# Fitting a minibinder to the helices of a MarR regulator

The surface this binder covers is built from two helical stretches of a MarR family transcriptional regulator. Small alanine and serine side chains lie beside larger hydrophobic ones, with polar and charged residues around them. The binder is a helical protein of 82 residues.

Target sequence: MAQSKRNTTRPSSAAPSKGGAMREADYAALAQFRYQLRTFLAFSEAAAQSAGLTPQQHQALLAIKGLAAPDGASVGDIARFLLIRHHTAVELVDRMAKLKLIGREADPQDARRVLVRLTAKGEQKLRSLSRIHLDELGAAAPALAKILRSFRAKAR

Starting binder sequence: MKSYEEIAAEIREEARRAYRELVEKYGPEARERLLRSWLRVAAEILAAEAGEGGEEAELYRRKYEVVARFLRTFDLREFELR

In silico complex, binder last:
């Protein structure tokens, strides 16, 4: 009797689990979440590159515009938002200023402190990138929401 | 002033470089999606620059038309050949 390879679609471990047991659906959900993140980041890098920006420069523009106070961002703010070392943020700001993406001004309250703001060029690039990113997130949102809900269901 | 063909050749070569870098980093599975993303953003920026006027507005408009054509008649092979 010839025995072909079986489809090994076993029932997932649906028996009551005590918080430590992994199910096949748990692995799938984690993998799908990571795949969505990688896909989005690859899209985002391609988009940034087309605008003449590294991913880090793109994220800095976004952080300055979306997270900083109205009068600008300090270099320390940029380092914190991007999860990079302070000296890396200094170098990043210097390169972006040379590309005319940002301007630096002395803080009127403390002349030793530098505040960073977007230039018109930086704003234009960020606006174009942000619109495309919002479109991409809108398209991906249903799949992401489904994955996230599956994690909450497991957690009781 | 550069001709349409010269502008198209320059943009094609820039897109080819970007395409090779992106495929090397992310693998070939997403190559069409990555290149389309690159072209879409290029078109958005060029349209914005052309719409703001200034002394280079006509050049930006001409570059936009090249990128728009690449998107309308999209052929990945045009960017994979040397």
């Amino acid at each position: 009797m010839a025995q072909s390879k079986r489809n090994t679609t076993r029932p997932s471990s649906a028996a009551p689990s005590k918080g430590g047991a992994m199910r096949e659906a748990d692995y799938a959900a984690l993998a799908q979440f990571r795949y969505q993140l990688r896909t989005f980041l690859a899209f985002s890098e391609a988009a940034a590159q087309s605008a003449g920006l590294t991913p880090q420069q793109h994220q800095a523009l976004l952080a300055i515009k979306g997270l900083a106070a109205p009068d600008g961002a300090s270099v320390g703010d940029i380092a914190r938002f991007l999860l990079i070392r302070h000296h890396t943020a200094v170098e990043l700001v210097d390169r972006m200023a040379k590309l005319k993406l940002i301007g630096r001004e002395a803080d009127p309250q403390d002349a030793r402190r530098v505040l960073v703001r977007l230039t018109a060029k930086g704003e234009q690039k960020l606006r174009s990138l942000s619109r495309i990113h919002l479109d991409e997130l809108g398209a991906a949102a249903p799949a992401l929401a489904k994955i996230l809900r599956s994690f909450r269901a497991k957690a009781r | 002033m550069k001709s349409y063909e010269e502008i198209a050749a320059e943009i094609r070569e820039e897109a080819r470089r970007a395409y090779r870098e992106l495929v090397e980093k992310y693998g070939p599975e997403a190559r069409e999606r990555l290149l389309r993303s690159w072209l879409r953003v290029a078109a958005e920026i060029l349209a914005a620059e052309a719409g703001e006027g200034g002394e280079e507005a006509e050049l930006y408009r001409r570059k936009y038309e090249v990128v728009a054509r690449f998107l309308r008649t999209f052929d990945l092979r045009e960017f994979e050949l040397r």

Binder helix 1 lies against target E45, A46 and Q49, while helix 2 reaches target F43, S50, A51 and the stretch around I132. All structures and outcomes here are computed rather than measured, and real binding may differ. Each step makes its replacements in the best design so far, and they carry forward only where stated.

## Step 1: V41→K, A42→M, I45→L

Binder V41 sits among target A47, S50, A51, L129 and I132. The backbone of binder A42 hydrogen-bonds to target S50, and binder I45 touches target A51. Tighter or looser binding after these replacements?

Result: Looser, by prediction. The variant has no reliable placement on the target. Burying lysine's charge in a largely nonpolar site is a plausible cause, though the three effects cannot be separated.

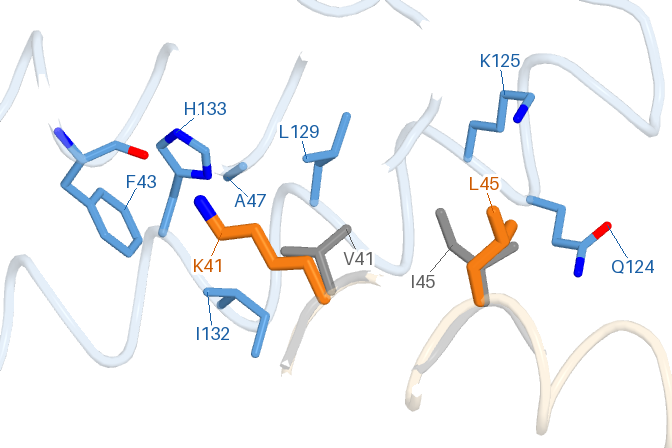
V41→K and I45→L overlaid on the earlier pose, with old side chains gray, new ones orange and target residues, including A47, L129 and I132, blue. Throughout, dashed lines are the polar contacts of just the one model drawn; the discussion ignores those that don't recur across predictions.

## Step 2: I45→K, E52→N

Binder I45 rests on target A51, and binder E52 only grazes target Q124. If lysine and asparagine take their places, does binding go down?

Result: Yes, predicted binding drops. The modelled arrangement is uncertain, but a charged lysine may be a poor partner for the target alanine's methyl group.

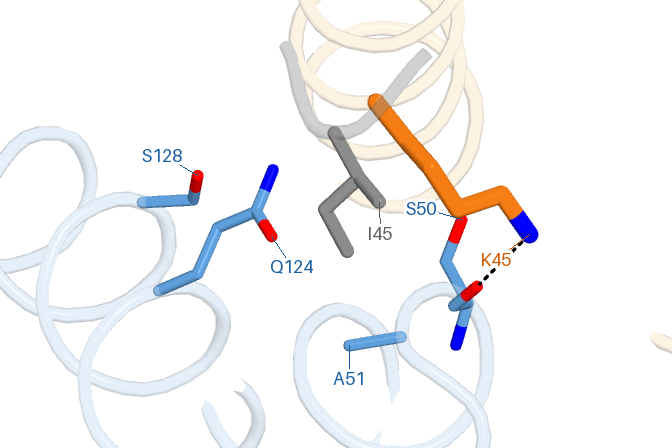
I45→K beside target S50, A51, Q124 and S128.

## Step 3: R40→A, E44→Y

Binder R40 and E44 both lean on target I132, and E44 forms a salt bridge with target R131. With these replacements, does the binder hold the target better or worse than the best design so far?

Result: Worse, as computed, with no dependable structure. Alanine offers less packing surface and tyrosine lacks the negative charge, so either could contribute.

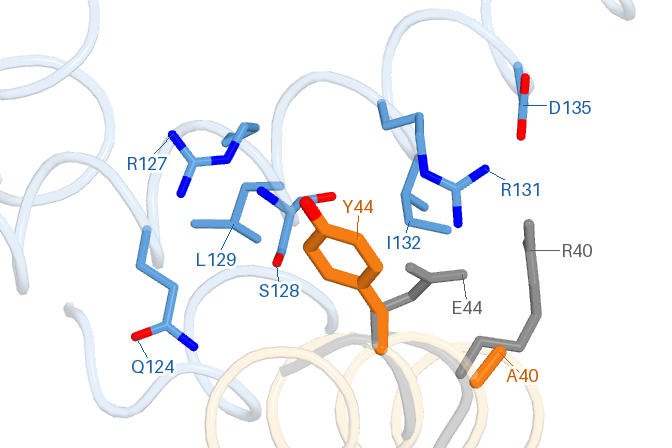
R40→A and E44→Y overlaid on the earlier pose, near target R131, I132 and D135.

## Step 4: V41→F, E44→A, I45→H

Binder V41 nestles between the target helices, binder E44 pairs with target R131, and binder I45 meets target A51. Tighter or looser after all three change?

Result: Looser binding is expected, and the new contacts are unclear. Phenylalanine is hydrophobic like valine but may be too bulky here, while alanine cannot make the salt bridge.

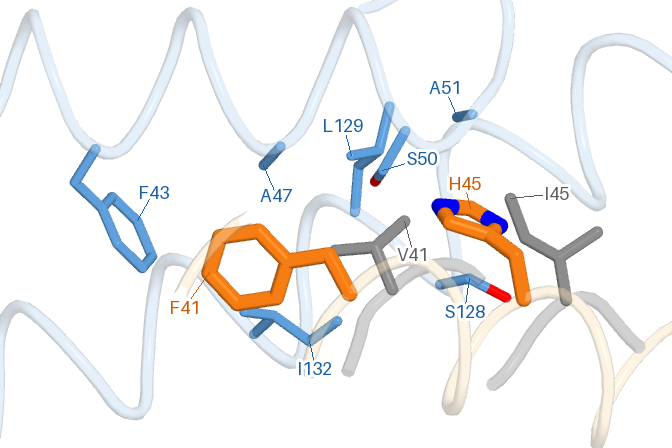
V41→F and I45→H among target A47, A51, L129 and I132.

## Step 5: K25→E, E44→N

Binder K25 makes a salt bridge with target E45, as binder E44 does with target R131. With these replacements, does binding go down?

Result: Yes, it falls in the prediction, and no clear docking emerges. The likely cost is electrostatic: one charge pair becomes repulsive and the other loses its negative partner.

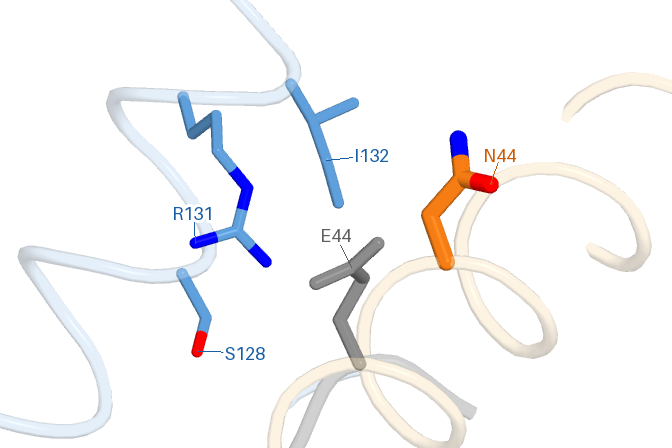
E44→N near target S128, R131 and I132.

## Step 6: Y26→F, A30→P, L34→M

Binder Y26 lies against target A42 and E45, hydrogen-bonding to the latter. Binder A30, in a loop, has no consistent contact, and binder L34 covers target A42 and A46. Is binding better or worse with this trio?

Result: Far better, by prediction, and all three carry forward. F26 touches target R38, L41, A42 and E45, P30 reaches target A42, and M34 keeps leucine's partners. Binder R33 also gains target T39 and F43, and binder S37 bonds to the backbone of target F43. Losing the hydroxyl may free the ring to pack more broadly, and proline may stiffen the loop, but no single replacement can be credited.

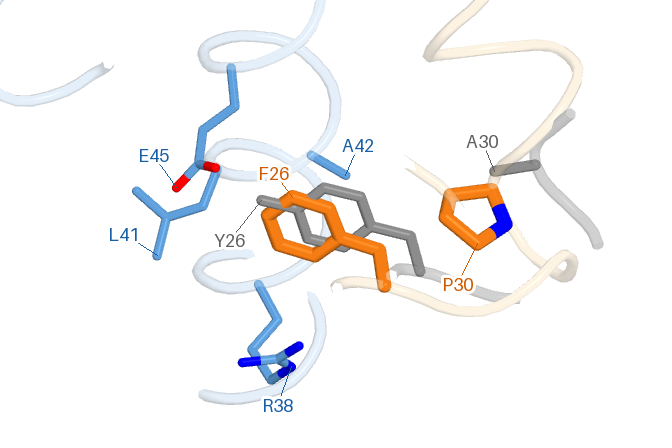
Y26→F and A30→P with target R38, L41, A42 and E45.

## Step 7: A18→Y, A48→L

Binder A18 touches target Q49, and binder A48 touches target Q124. Tighter or looser with larger side chains at both positions?

Result: Much looser in the model, which cannot place the binder with confidence. One or both sites may have room only for something small.

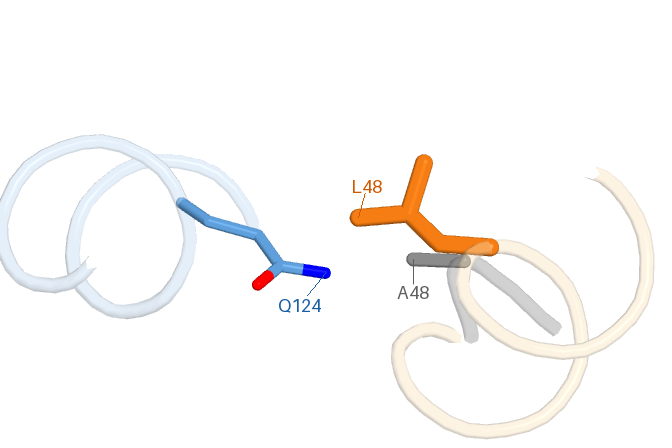
A48→L overlaid on the earlier pose, beside target Q124.

## Step 8: S37→L, W38→L

Binder S37 contacts target F43 and hydrogen-bonds to the target backbone at F43 and A47. Binder W38 lies on target S50 and bonds to it through its own backbone. If both become leucine, does binding go down?

Result: Yes, computed binding drops sharply, leaving no trustworthy arrangement. Leucine may crowd the space serine occupies, or fail to match tryptophan's broad face.

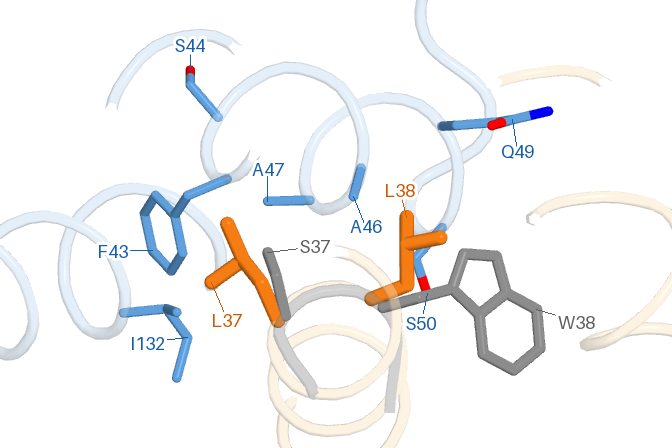
S37→L and W38→L overlaid on the earlier pose, near target F43, A47 and S50.

## Step 9: S37→A, A42→R

Binder S37 bonds to the target backbone at F43 and A47, while binder A42 uses its own backbone to bond to target S50. With alanine and arginine in their places, does the binder grip the target better or worse than the best design so far?

Result: Better, as modelled, and both are kept. A37 fits against target F43 and A47. R42 retains the existing bond and adds one to the backbone of target S50. The gain could come from the methyl group's nonpolar fit, arginine's long reach, or both.

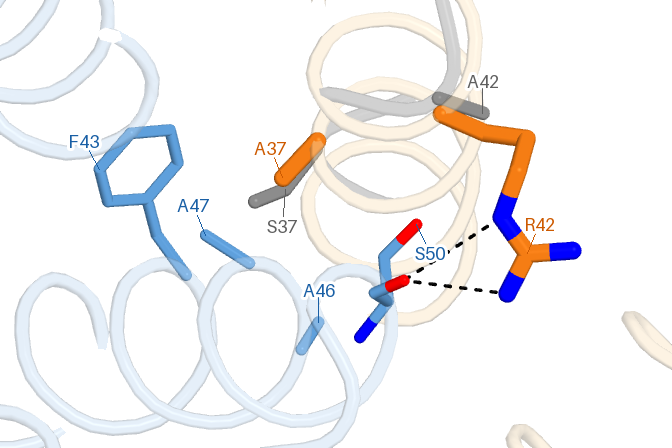
S37→A and A42→R with target F43, A47 and S50.

## Step 10: E29→Q, R42→M

Binder E29, in the loop, just brushes target Y35, and binder R42 hydrogen-bonds to target S50. Tighter or looser after both lose their charge?

Result: Much looser, the prediction says. Q29 meets target A42, but M42 keeps only the bond made by its backbone. Packing shifts elsewhere too, with binder P30 leaving target A42 and binder R33 leaving target F43. Methionine's inability to donate arginine's hydrogen bond may explain part of the loss.

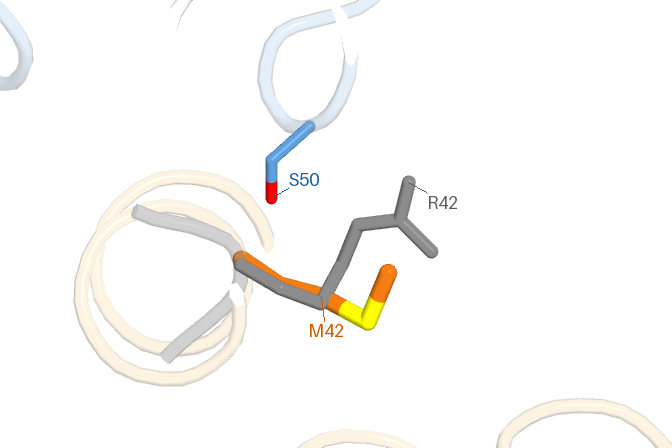
R42→M beside target S50.

## Step 11: V41→H, I45→Y, A48→T

Binder V41 occupies the patch around target A47, L129 and I132. Binder I45 and A48 touch target A51 and Q124, respectively. With all three replaced, does binding go down?

Result: Yes, a steep fall is predicted, without a reliable structure. Each new side chain is larger and more polar, which probably suits this close-fitting face poorly.

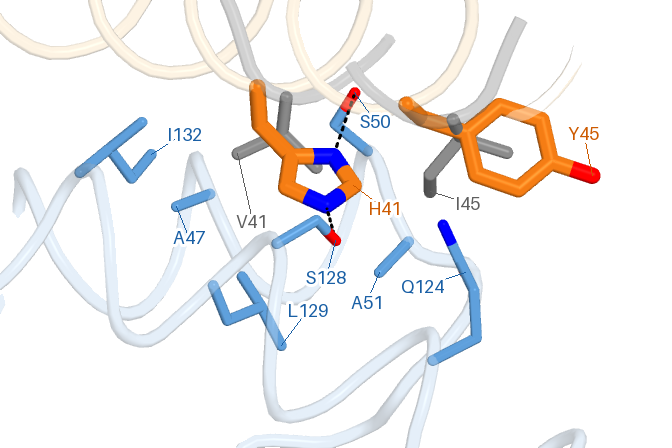
V41→H and I45→Y near target A47, A51, L129 and I132.

## Step 12: L22→M, R40→I

Binder L22 contacts target E45, A46 and Q49. Binder R40 rests on target I132 and forms a salt bridge with target D135. Is this variant better or worse than the best design so far?

Result: Far worse in computed binding, and its contacts are uncertain. Isoleucine cannot pair with aspartate, and flexible methionine may fit less snugly than leucine.

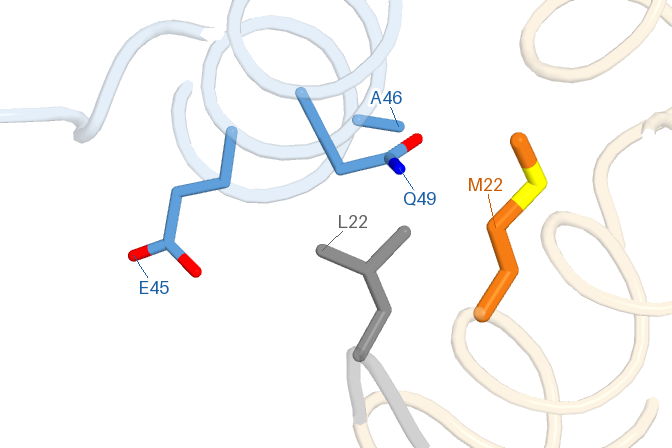
L22→M beside target E45, A46 and Q49.

## Step 13: M34→L, I45→L

Binder M34 covers target A42 and A46, and binder I45 touches target A51. Tighter or looser with leucine at both positions?

Result: Tighter, by prediction, and both carry forward. L34, the starting residue, keeps the same partners, while L45 reaches target K125 and S128 as well as A51. Binder W38 gains target Q49, though helix 1 loses some packing. Leucine's branching may help position 45 span both target helices. That would point to the other replacements in step 1, although neither step tests L45 alone.

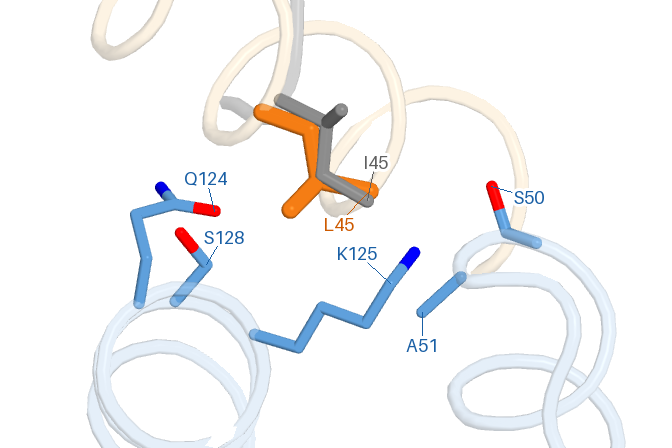
I45→L with target A51, K125 and S128.

## Step 14: F26→L, E44→D

Binder F26 lies against target A42 and E45. Binder E44 contacts target S128 and I132 and pairs with target R131. If both side chains shrink, does binding go down?

Result: Yes, it is expected to drop greatly, and the binder's position is unresolved. Aspartate keeps the charge but may lack the reach, and leucine may not fill the ring's place.

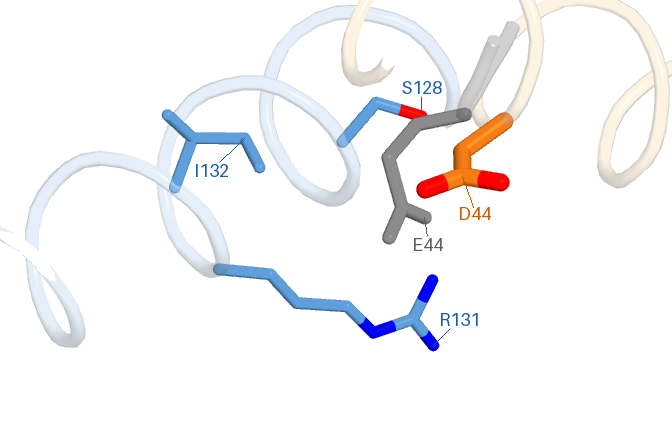
E44→D overlaid on the earlier pose, near target S128, R131 and I132.

## Step 15: K25→F, R42→Y

Binder K25 pairs with target E45, and binder R42 bonds to target S50. With aromatic rings at both positions, is the target held better or worse?

Result: Far worse, as predicted, with no convincing docking. Phenylalanine cannot form the salt bridge, and rigid tyrosine may not reproduce arginine's bonding geometry.

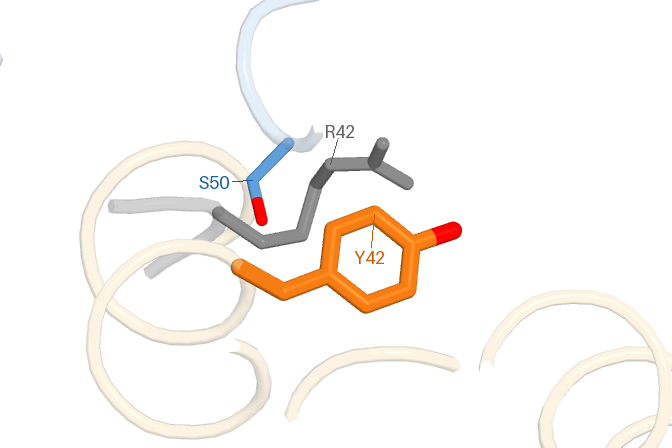
R42→Y beside target S50.

## Step 16: W38→R, E44→Q

Binder W38 spreads over target Q49 and S50, while binder E44 offsets the charge of target R131. Tighter or looser after these replacements?

Result: Much looser in the model, with contacts too uncertain to describe. Losing the flat ring or the salt bridge could be responsible, since glutamine has glutamate's length without its charge.

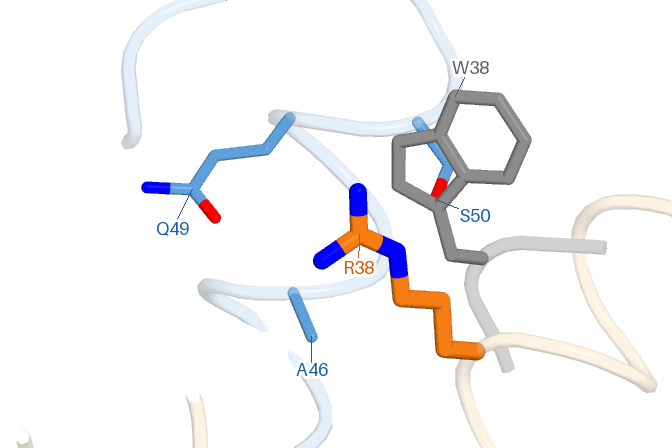
W38→R near target A46, Q49 and S50.

## Step 17: A18→V, L22→F

Binder A18 now only skims target Q49, and binder L22 sits against target A46 and Q49. With bulkier hydrophobic residues here, does binding go down?

Result: Yes, predicted binding falls a long way. V18 still hardly meets target Q49, and F22 keeps only target A46. Binder L45 loses target S128, although binder L34 gains target F43 and binder E52 bonds to target Q124. The added bulk may shift how the binder sits, but these modest changes do not explain so large a loss.

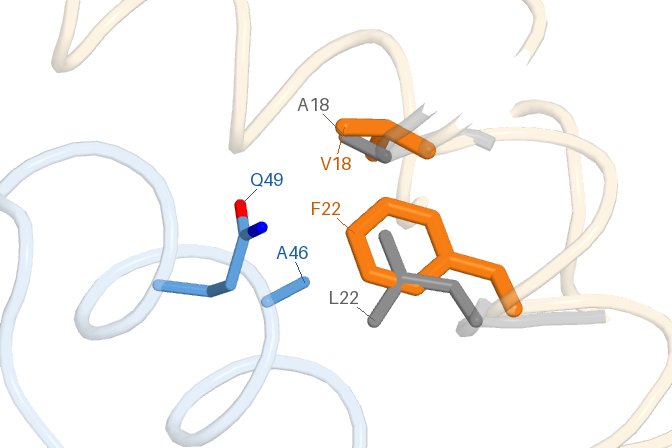
A18→V and L22→F with target A46 and Q49.

## Step 18: K25→N, R42→N

Binder K25 and R42 extend long, positive side chains to target E45 and S50, respectively. Is binding better or worse with asparagine at both?

Result: Far worse, as computed, and no dependable arrangement appears. Asparagine can hydrogen-bond, but it is neutral and probably too short for these partners.

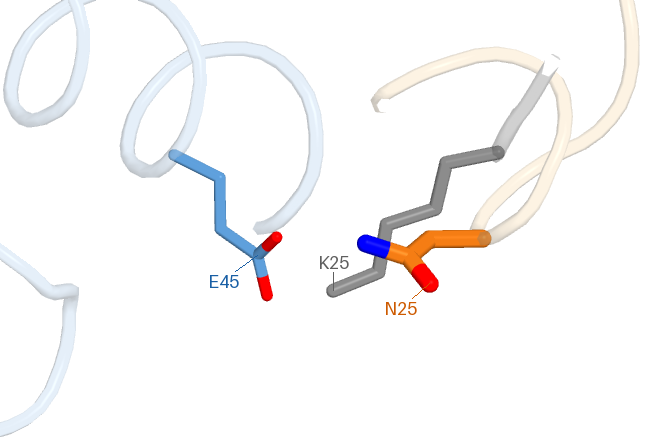
K25→N beside target E45.

## Step 19: L22→I, F26→Q, R42→K

Binder L22 touches target A46 and Q49, binder F26 touches target A42 and E45, and binder R42 bonds to target S50. Tighter or looser after these three replacements?

Result: Much looser, by prediction. K42 preserves the bonds to target S50, and binder L34 gains target F43, but I22 has no stable contact and Q26 scarcely reaches target A42. Lost packing along helix 1 seems the likeliest cause.

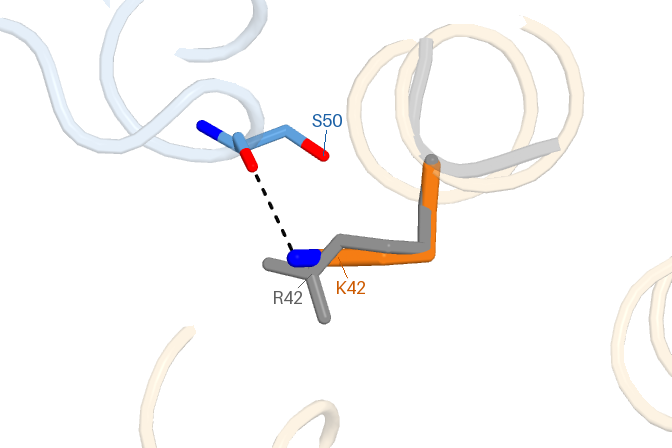
R42→K beside target S50.

## Which design comes out best?

The design from step 13 ranks highest, with a confidently modelled interface and far better predicted binding than the start. It carries Y26→F, A30→P, S37→A, A42→R and I45→L, with position 34 back at leucine.

Final binder sequence: MKSYEEIAAEIREEARRAYRELVEKFGPEPRERLLRAWLRVRAELLAAEAGEGGEEAELYRRKYEVVARFLRTFDLREFELR

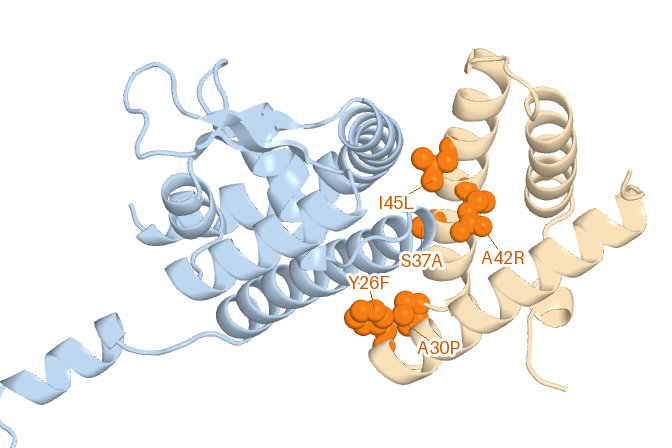
The final complex, with the target pale blue, the binder pale orange and side chains that differ from the start as orange spheres.

## What does this target want from a binder?

Because the replacements come in groups, preferences at single positions are inferences. Along binder helix 2, the predictions favor closely fitted nonpolar side chains: alanine at 37 against target F43, tryptophan at 38 over target Q49 and S50, and valine at 41 and leucine at 45 spanning both target helices. Binder L22, F26 and L34 cover the stretch from target A42 to Q49, with P30 in the adjoining loop.

Around that core, the predictions favor long, charged side chains. Binder K25 pairs with target E45, binder R40 with target D135 and binder E44 with target R131, while binder R42 bonds to the backbone of target S50.

They disfavor variants that shorten, neutralize or reverse those charged residues, put a charge or ring at binder position 41, add bulk at 18, 37 or 48, or give up the packing of L22, F26 or W38.